Working Through a Minibinder for a MarR-Type Domain, One Mutant at a Time

The target is an HTH marR-type domain-containing protein from Streptomycetaceae; proteins of this family typically bind DNA and regulate transcription.

Target sequence: MLDAQRAIGYLIRVGQQVHTKLWSEHVGSELTAPQYAVLDALELEPGADQRTVGELASLDKATMAEMVSRLVRRGLVQRRRDPSDGRRNLLSLSPAGQDLLHRSAAGVAEVQRLLLAPLAEEEHEAALALIGKAARL

The binder is a 70-residue minibinder built from three helices.

Starting binder sequence: SKRRQRRLLRRWTQLAEELLEKARAGKFTPKDREKLESYQDRFGMRYESFGAANFDKEFEAFSAVVAAIN

A model of the two together, with the target as the first chain:
């Protein structure tokens, strides 16, 4: 019998369930993992436009648009029109967004450590590389 | 690309250098400590994810700034 529990799609789904549980326990509910990725990208690329930030965070256009609107309403992200190109929105972190990003980073690092903990330390870089390849990163 | 990955890693060094300037001016606060710890965590995750062996110079530069603050 084909063991469906060995199929890559099943493993990804179960892995996501583990990630969700660890995130809830170590980071909490103030910030979702995709929202964290957007805040992180904005500190690395201040003043980047919305399209560029979405690419950095690996979010599609529709998801990114909805998320930015939510982050702006929460006062975590500031959005302004590019004065040189009125069709571009430039994004930046507010002081509250920077604070939340910085307070969350230790928990995010712990989630990664715990996800990798069942693997031998010498396997960690390879596991990240292989998963990234499968994800087309 | 490795060029883009190096630029991203160097960004945390730039942010840490701003904190070093504050430390040298006697203006380093507990909130600045939290920022520094955030940069260390995020640098570490990306450094490992990008393949640490490829980024010795970036690791050394970041580590030196952190050491100078501590």
């Amino acid at each position: 019998m084909l063991d469906a529990q060995r199929a890559i799609g099943y493993l990804i789904r179960v892995g996501q369930q583990v990630h969700t549980k660890l995130w809830s326990e170590h980071v909490g509910s103030e910030l979702t993992a995709p929202q964290y990725a957007v805040l992180d990208a904005l500190e690395l690329e201040p003043g980047a436009d919305q399209r560029t930030v979405g690419e950095l965070a690996s979010l599609d256009k529709a998801t990114m648009a909805e998320m930015v609107s939510r982050l702006v309403r929460r006062g975590l992200v500031q959005r302004r029109r590019d004065p040189s190109d009125g069709r571009r929105n430039l994004l930046s972190l507010s002081p509250a967004g920077q604070d939340l990003l910085h307070r969350s980073a230790a928990g995010v690092a712990e989630v990664q450590r715990l996800l990798l903990a069942p693997l031998a330390e010498e396997e960690h870089e390879a596991a990240l590389a292989l998963i990234g390849k499968a994800a087309r990163l | 690309s490795k060029r883009r990955q190096r630029r991203l890693l160097r960004r945390w060094t730039q942010l840490a250098e701003e904190l070093l300037e504050k430390a040298r001016a006697g203006k380093f606060t507990p909130k600045d400590r939290e920022k520094l710890e955030s940069y260390q965590d995020r640098f570490g995750m990306r450094y490992e994810s990008f393949g640490a062996a490829n980024f010795d110079k970036e690791f050394e530069a970041f580590s030196a700034v952190v050491a100078a603050i501590n």

Helices 1 and 2 do nearly all the touching. On helix 1, R7 forms a salt bridge with target E45, R11 hydrogen-bonds to the backbone of target E43 and lies over L44 and P46, and L8 and W12 cover L44. L15 rests against E43. On helix 2, R42 forms salt bridges with target D40 and E43 and reaches L101 and A105, while R46 also pairs with D40. M45 sits among V108, A109 and Q112. K35 and S38 meet H102, D41 meets A109, and E48 meets L128. E34 touches R103 but lies close to D99, which carries the same negative charge.

Every structure and every verdict below is computed from predicted models, not measured. Each mutant is built on the reference, the best design so far, and replaces it only if predicted to be better.

1. Problem: S49, late in helix 2, grazes target L128, and A52, at the start of helix 3, grazes E125. Would you expect S49A, A52G to destabilise the binder–target complex? Solution: Yes, the complex is likely destabilised, and by a large margin. The model no longer settles on a trustworthy binding pose. The contacts lost are too slight to explain that, so the cause stays open. The reference is unchanged.

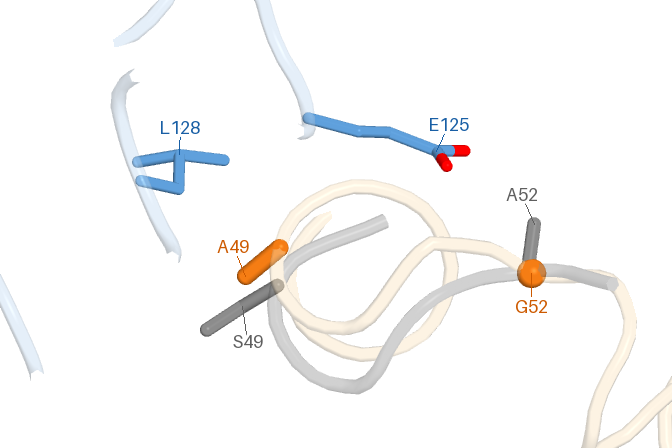
S49A and A52G near target E125 and L128, with the old side chains gray, the new ones orange, the target's residues blue, and the mutant laid onto the earlier pose. These views use one predicted model apiece and draw its polar contacts as dashes; some don't hold up in repeat predictions, and the text doesn't count them.

2. Problem: R11 holds the backbone of target E43 and covers L44 and P46; E34 touches R103 beside D99; K35 lies on H102. Tell me plainly whether R11Y, E34I, K35N helps or harms the binder's binding. Solution: Harms, by prediction, and severely. No dependable pose remains. Two of the three mutations remove a positive charge facing an acidic target surface, which may contribute, but the three can't be separated. The reference stays.

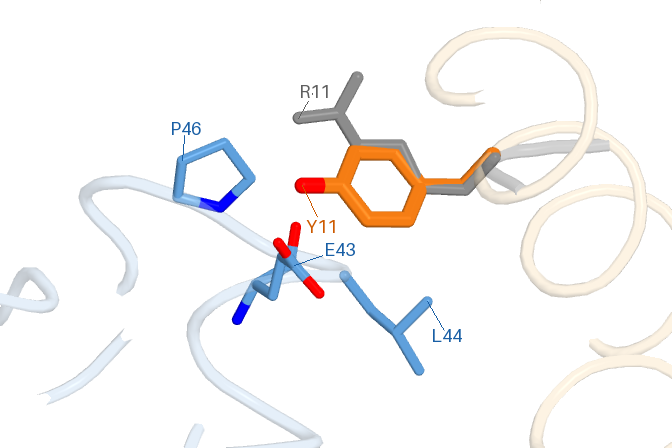
R11Y beside target E43, L44 and P46, laid onto the earlier pose.

3. Problem: Y39, mid-helix 2, brushes target E43 and H102, and A52 brushes E125. Briefly: Y39N, A52Y and binding? Solution: Impairs it, the prediction says, by a wide margin. The binder can't be placed with confidence. Y39N gives up an aromatic ring and A52Y adds one, yet both positions are peripheral, and the contacts don't explain so large a fall. The reference stays.

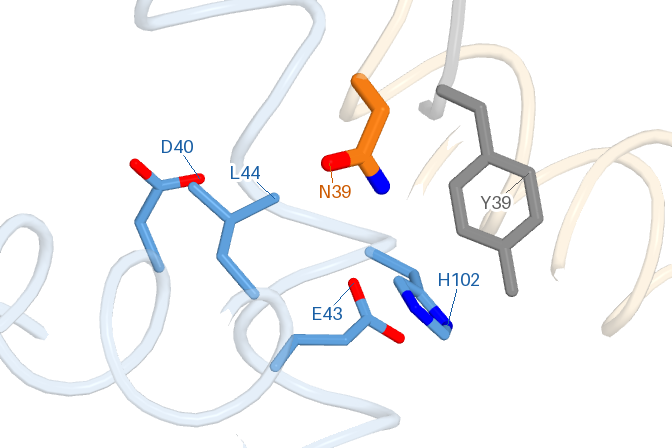
Y39N near target D40, E43, L44 and H102, laid onto the earlier pose.

4. Problem: L15, on helix 1, rests against target E43; S49 grazes L128. Would ordering L15S, S49A give me a better binder than I have now? Solution: No, a worse binder is predicted. The pose becomes unreliable. L15S swaps a large greasy side chain for a small polar one, which may cost contact at E43, though S49A came with it and shares any blame. The reference stays.

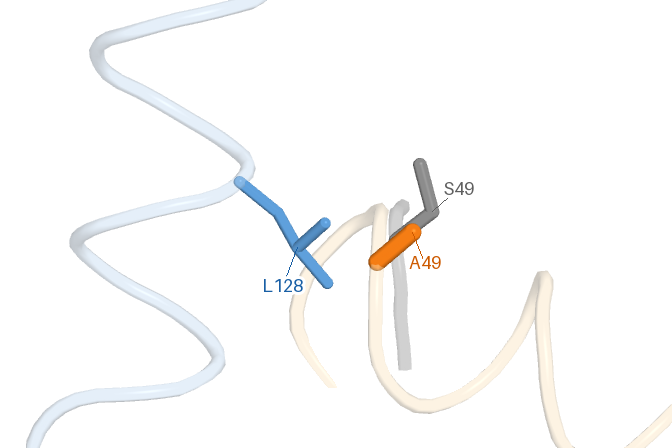
S49A near target L128, laid onto the earlier pose.

5. Problem: R4, near the start of helix 1, skims target L56; K35 lies on H102; D41 meets A109. Would you expect R4N, K35L, D41E to destabilise the binder–target complex? Solution: Yes, the complex is likely destabilised. The modelled interface is no longer dependable. One possible reason is that D41E puts a longer, still charged side chain against a small alanine, but two other mutations travel with it. The reference stays.

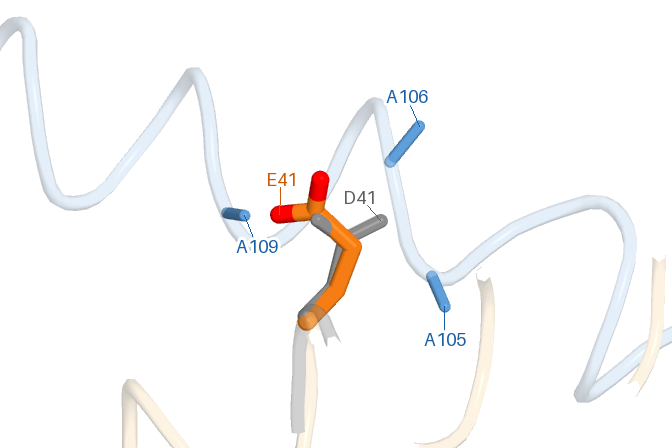
D41E near target A105, A106 and A109.

6. Problem: E34 sits close to target D99, like charge facing like, and also touches R103. A52 grazes E125. Tell me plainly whether E34K, A52K helps or harms the binder's binding. Solution: Harms, as modelled. No firm pose results. Lysine should suit D99 better, but it would share its positive charge with R103, so the swap may trade one clash of charge for another. A52K isn't ruled out as the cause. The reference stays.

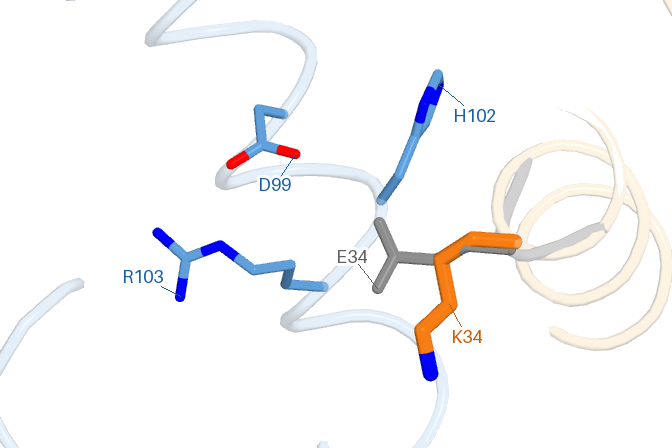
E34K near target D99, H102 and R103.

7. Problem: R42 bridges target D40 and E43 and lies along L101 and A105; A52 grazes E125. Briefly: R42K, A52K and binding? Solution: Impairs it, with a large predicted loss. The pose can't be trusted. Lysine keeps the positive charge but has a smaller charged group than arginine, perhaps too little to serve two acids at once. A52K clouds the reading. The reference stays.

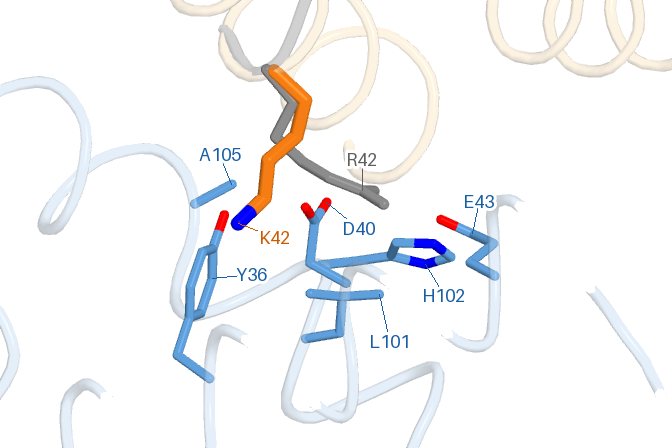
R42K among target Y36, D40, E43, L101, H102 and A105, laid onto the earlier pose.

8. Problem: P30, at the start of helix 2, has no steady target contact. D41 meets target A109, and E48 lies against L128. Would ordering P30K, D41A, E48F give me a better binder than I have now? Solution: No, a worse binder is expected. K30 still finds nothing, A41 only skims A105 and A109, and F48 has just a light touch on L128. Alanine's small size may explain the thinner contact at 41; the phenylalanine gains nothing despite its greasy neighbour. The reference stays.

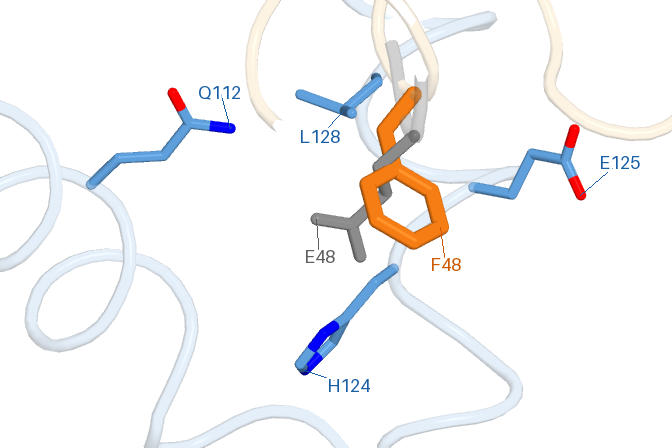
E48F near target Q112, H124, E125 and L128.

9. Problem: E34 lies near target D99 and R103, S38 sits on H102, and E48 lies against L128. Would you expect E34K, S38D, E48D to destabilise the binder–target complex? Solution: Yes, the complex is likely destabilised, and greatly. The model offers no convincing pose. E48D keeps the charge but shortens the side chain, which may weaken its reach; the other two mutations change charge, and none can be singled out. The reference stays.

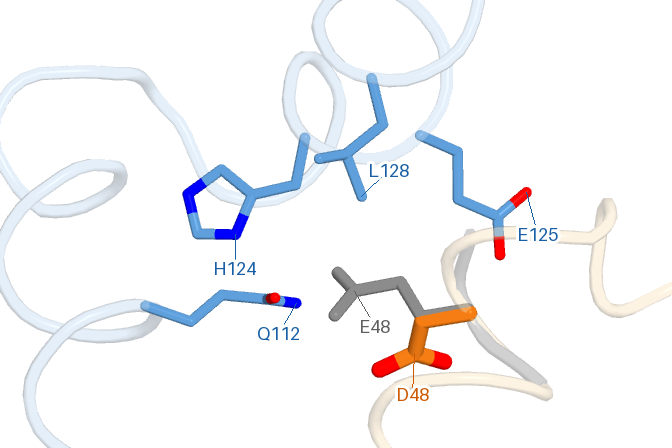
E48D near target Q112, H124, E125 and L128, laid onto the earlier pose.

10. Problem: R11 hydrogen-bonds to the backbone of target E43 and covers L44 and P46, while R42 bridges D40 and E43. Tell me plainly whether R11S, R42H helps or harms the binder's binding. Solution: Harms, by a large predicted margin. The binder loses any secure placement. Both changes shrink an arginine, and both weaken or remove a positive charge near acids, a plausible joint cause. The reference stays.

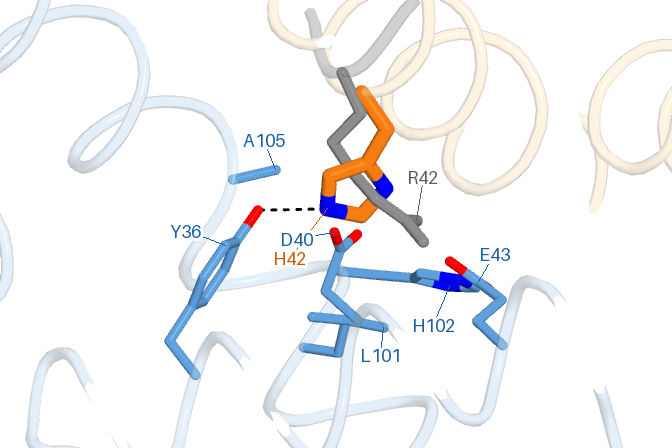
R42H among target Y36, D40, E43, L101, H102 and A105.

11. Problem: S38 sits on target H102, R42 bridges D40 and E43, and A52 grazes E125. Briefly: S38H, R42P, A52N and binding? Solution: Impairs it, and the predicted drop is large. No reliable pose is left. Proline can't pair with the acids and tends to disrupt a helix interior, so R42P is a natural suspect, though not a proven one in this trio. The reference stays.

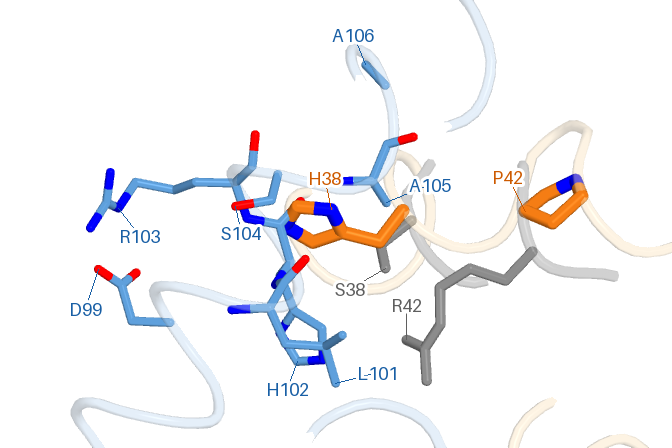
S38H and R42P near target D99, L101, H102, R103, S104, A105 and A106, laid onto the earlier pose.

12. Problem: S38 sits on target H102, and G51, in the loop before helix 3, grazes E125. Would ordering S38A, G51Y give me a better binder than I have now? Solution: No, a much worse binder is predicted. The interface can't be modelled with confidence. S38A is a gentle change, whereas G51Y puts a bulky ring where a flexible glycine was, which may disturb the turn. The pair isn't separated. The reference stays.

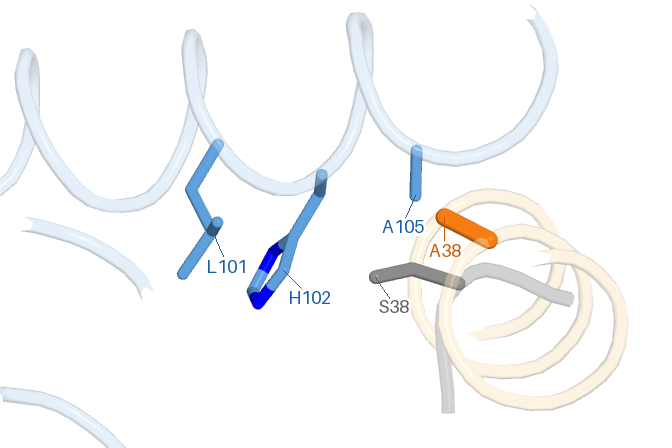
S38A near target L101, H102 and A105, laid onto the earlier pose.

13. Problem: W12, on helix 1, lies on target L44, and A52 grazes E125. Would you expect W12L, A52G to destabilise the binder–target complex? Solution: No, the complex is likely stabilised, by a large margin. L12 still covers L44, and G52 has no steady contact. Elsewhere L8 now also meets E45, while E48 lets go of L128. A compact greasy side chain may fit L44 better than a bulky ring system, but A52G shares the credit. This mutant becomes the reference.

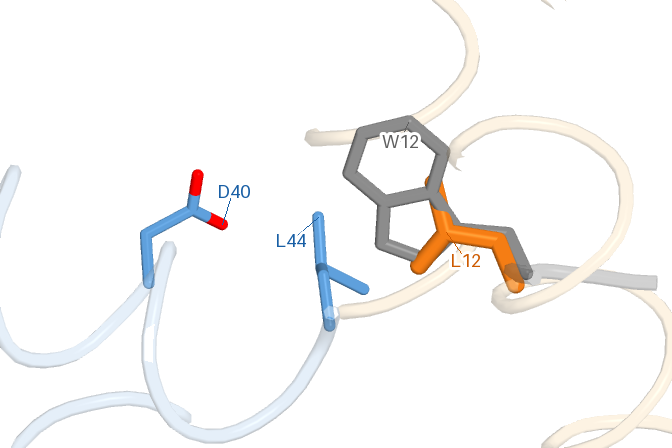
W12L near target D40 and L44.

14. Problem: L8 covers target L44 and E45, R11 holds the backbone of E43 and covers L44 and P46, and L12 covers L44. Tell me plainly whether L8Y, R11V, L12I helps or harms the binder's binding. Solution: Harms, the model suggests. Y8 and I12 keep their predecessors' contacts, but V11 retains only L44. Valine can't make the side-chain hydrogen bond, a likely part of the loss. The reference remains the mutant with L12 and G52.

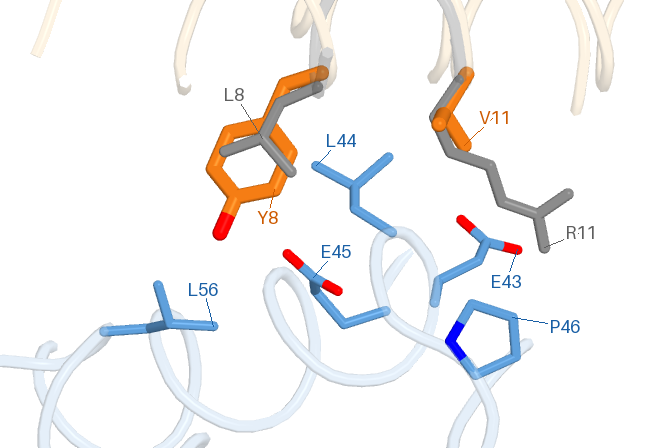
L8Y and R11V near target E43, L44, E45, P46 and L56.

15. Problem: In this reference K31, on helix 2, forms a salt bridge with target D99. E34 lies near that same acid, and R42 bridges D40 and E43. Briefly: K31H, E34W, R42Y and binding? Solution: Impairs it, with a large predicted loss. No credible pose survives. Tyrosine can't replace arginine's charge, and histidine is a weaker partner for D99 than lysine, so lost charge pairing is a fair inference for the set. The reference stays.

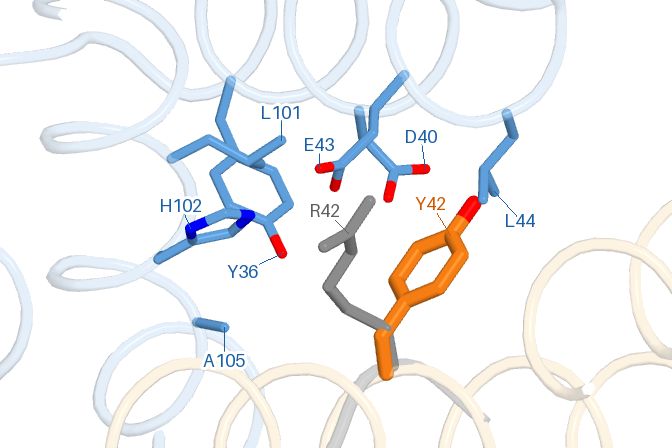
R42Y among target Y36, D40, E43, L44, L101, H102 and A105, laid onto the earlier pose.

16. Problem: R7 forms a salt bridge with target E45, R11 holds the backbone of E43 and covers L44 and P46, and Y39 brushes E43 and H102. Would ordering R7L, R11Q, Y39Q give me a better binder than I have now? Solution: No, a far worse binder is predicted. L7 only skims E45, Q11 hydrogen-bonds to the backbone of L44 instead, and Q39 touches nothing steadily. R4 picks up a salt bridge with E45, but that doesn't rescue the mutant. Losing two positive charges beside acids probably hurts. The reference stays.

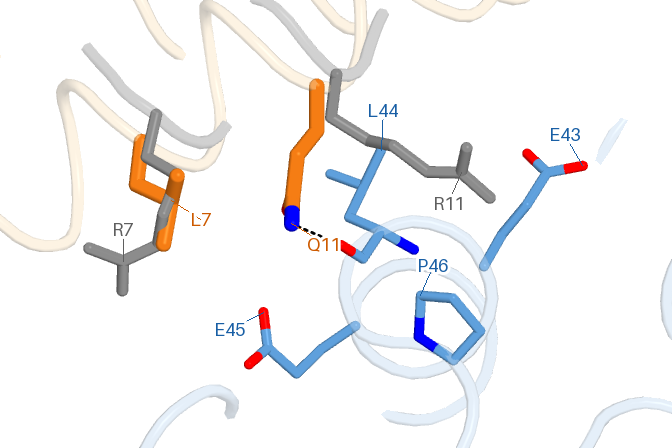
R7L and R11Q near target E43, L44, E45 and P46.

17. Problem: L9, on helix 1, has no steady target contact; D41 rests on target A105 and A109. Would you expect L9F, D41N to destabilise the binder–target complex? Solution: No, the complex is likely stabilised. F9 still touches nothing on the target, N41 keeps both alanines, and E34 regains R103. Asparagine matches aspartate's size without its charge, which may suit the alanines better, but L9F could also matter. This mutant becomes the reference.

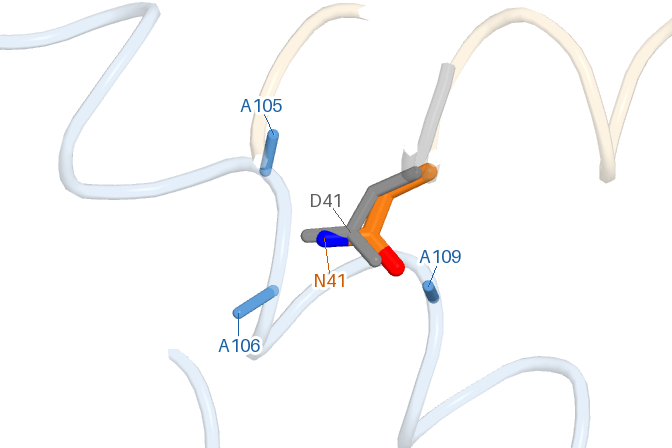
D41N near target A105, A106 and A109.

18. Problem: L8 covers target L44 and E45. Y47, on helix 2, and N70, the last residue, have no steady target contact. Tell me plainly whether L8I, Y47R, N70S helps or harms the binder's binding. Solution: Helps, by prediction. I8 keeps both contacts, and R47 and S70 still make none. Isoleucine is as greasy as leucine, so the contact is preserved, but the contacts don't show where the gain comes from. This mutant becomes the reference.

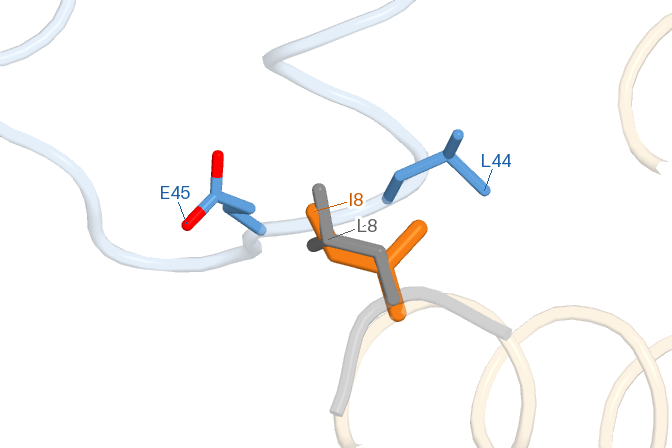
L8I near target L44 and E45.

19. Problem: K35 lies on target H102. E48 now hydrogen-bonds to Q112 and H124 and lies against L128. Briefly: K35L, E48D and binding? Solution: Impairs it, with a large predicted loss. L35 still covers H102, but D48 only skims Q112 and L128, and E34 loses R103. Aspartate's shorter side chain probably can't keep the hydrogen bonds, though K35L may add to the damage. The reference stays.

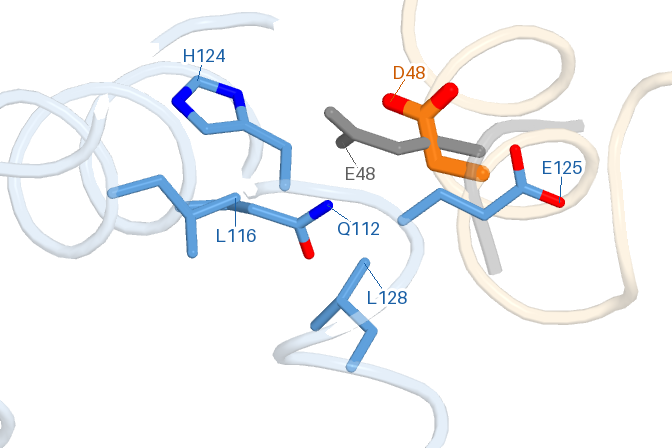
E48D near target Q112, L116, H124, E125 and L128.

The best design is therefore the mutant from paragraph 18. It carries L8I, L9F, W12L, D41N, Y47R, A52G and N70S, and is predicted to be far better than the starting design.

Final binder sequence: SKRRQRRIFRRLTQLAEELLEKARAGKFTPKDREKLESYQNRFGMRRESFGGANFDKEFEAFSAVVAAIS

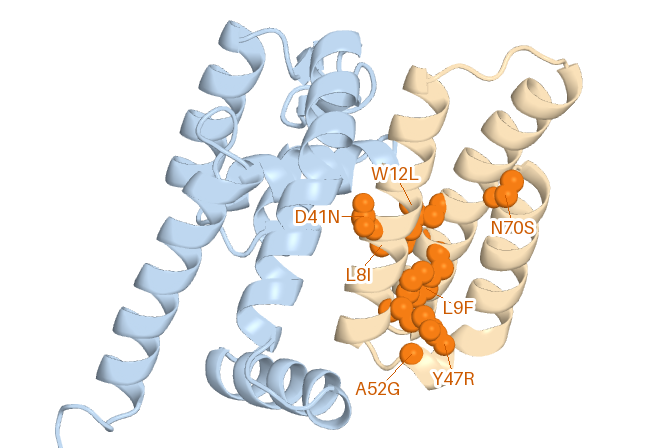
The whole final complex, with the target pale blue, the binder pale orange, and the side chains that differ from the start shown as orange spheres.

What does this target want from a binder? The predictions favor arginines facing its acidic patch. R42 spans D40 and E43, and lysine, histidine, proline and tyrosine there all sit in mutants that fare far worse. R11 reaches the backbone of E43, and tyrosine, serine, valine and glutamine there all accompany losses. R4 and R7 pair with E45, R46 with D40, and K31 with D99. None of these was tested alone, so the pattern is stronger than any single case.

Around L44, the predictions favor compact greasy side chains: isoleucine at 8 and leucine at 12. W12L arrived with A52G, but A52G also appears in a losing mutant, so it is no reliable gain by itself.

Against A105 and A109, a short, uncharged polar residue looks best. N41 sits in a winner, while glutamate and alanine there sit in losers. At 48, keep glutamate: aspartate and phenylalanine both come with losses. Keep K35 and S38 over H102, since no replacement tried there appears in a winner.

Avoid trusting charge arithmetic alone. E34 looks badly placed beside D99, yet both mutants carrying lysine there are predicted to be worse, as are those with isoleucine or tryptophan. Be wary, too, of calling edge positions harmless: changes at 39, 49 and 51 appear only in losing mutants, for reasons the contacts don't reveal.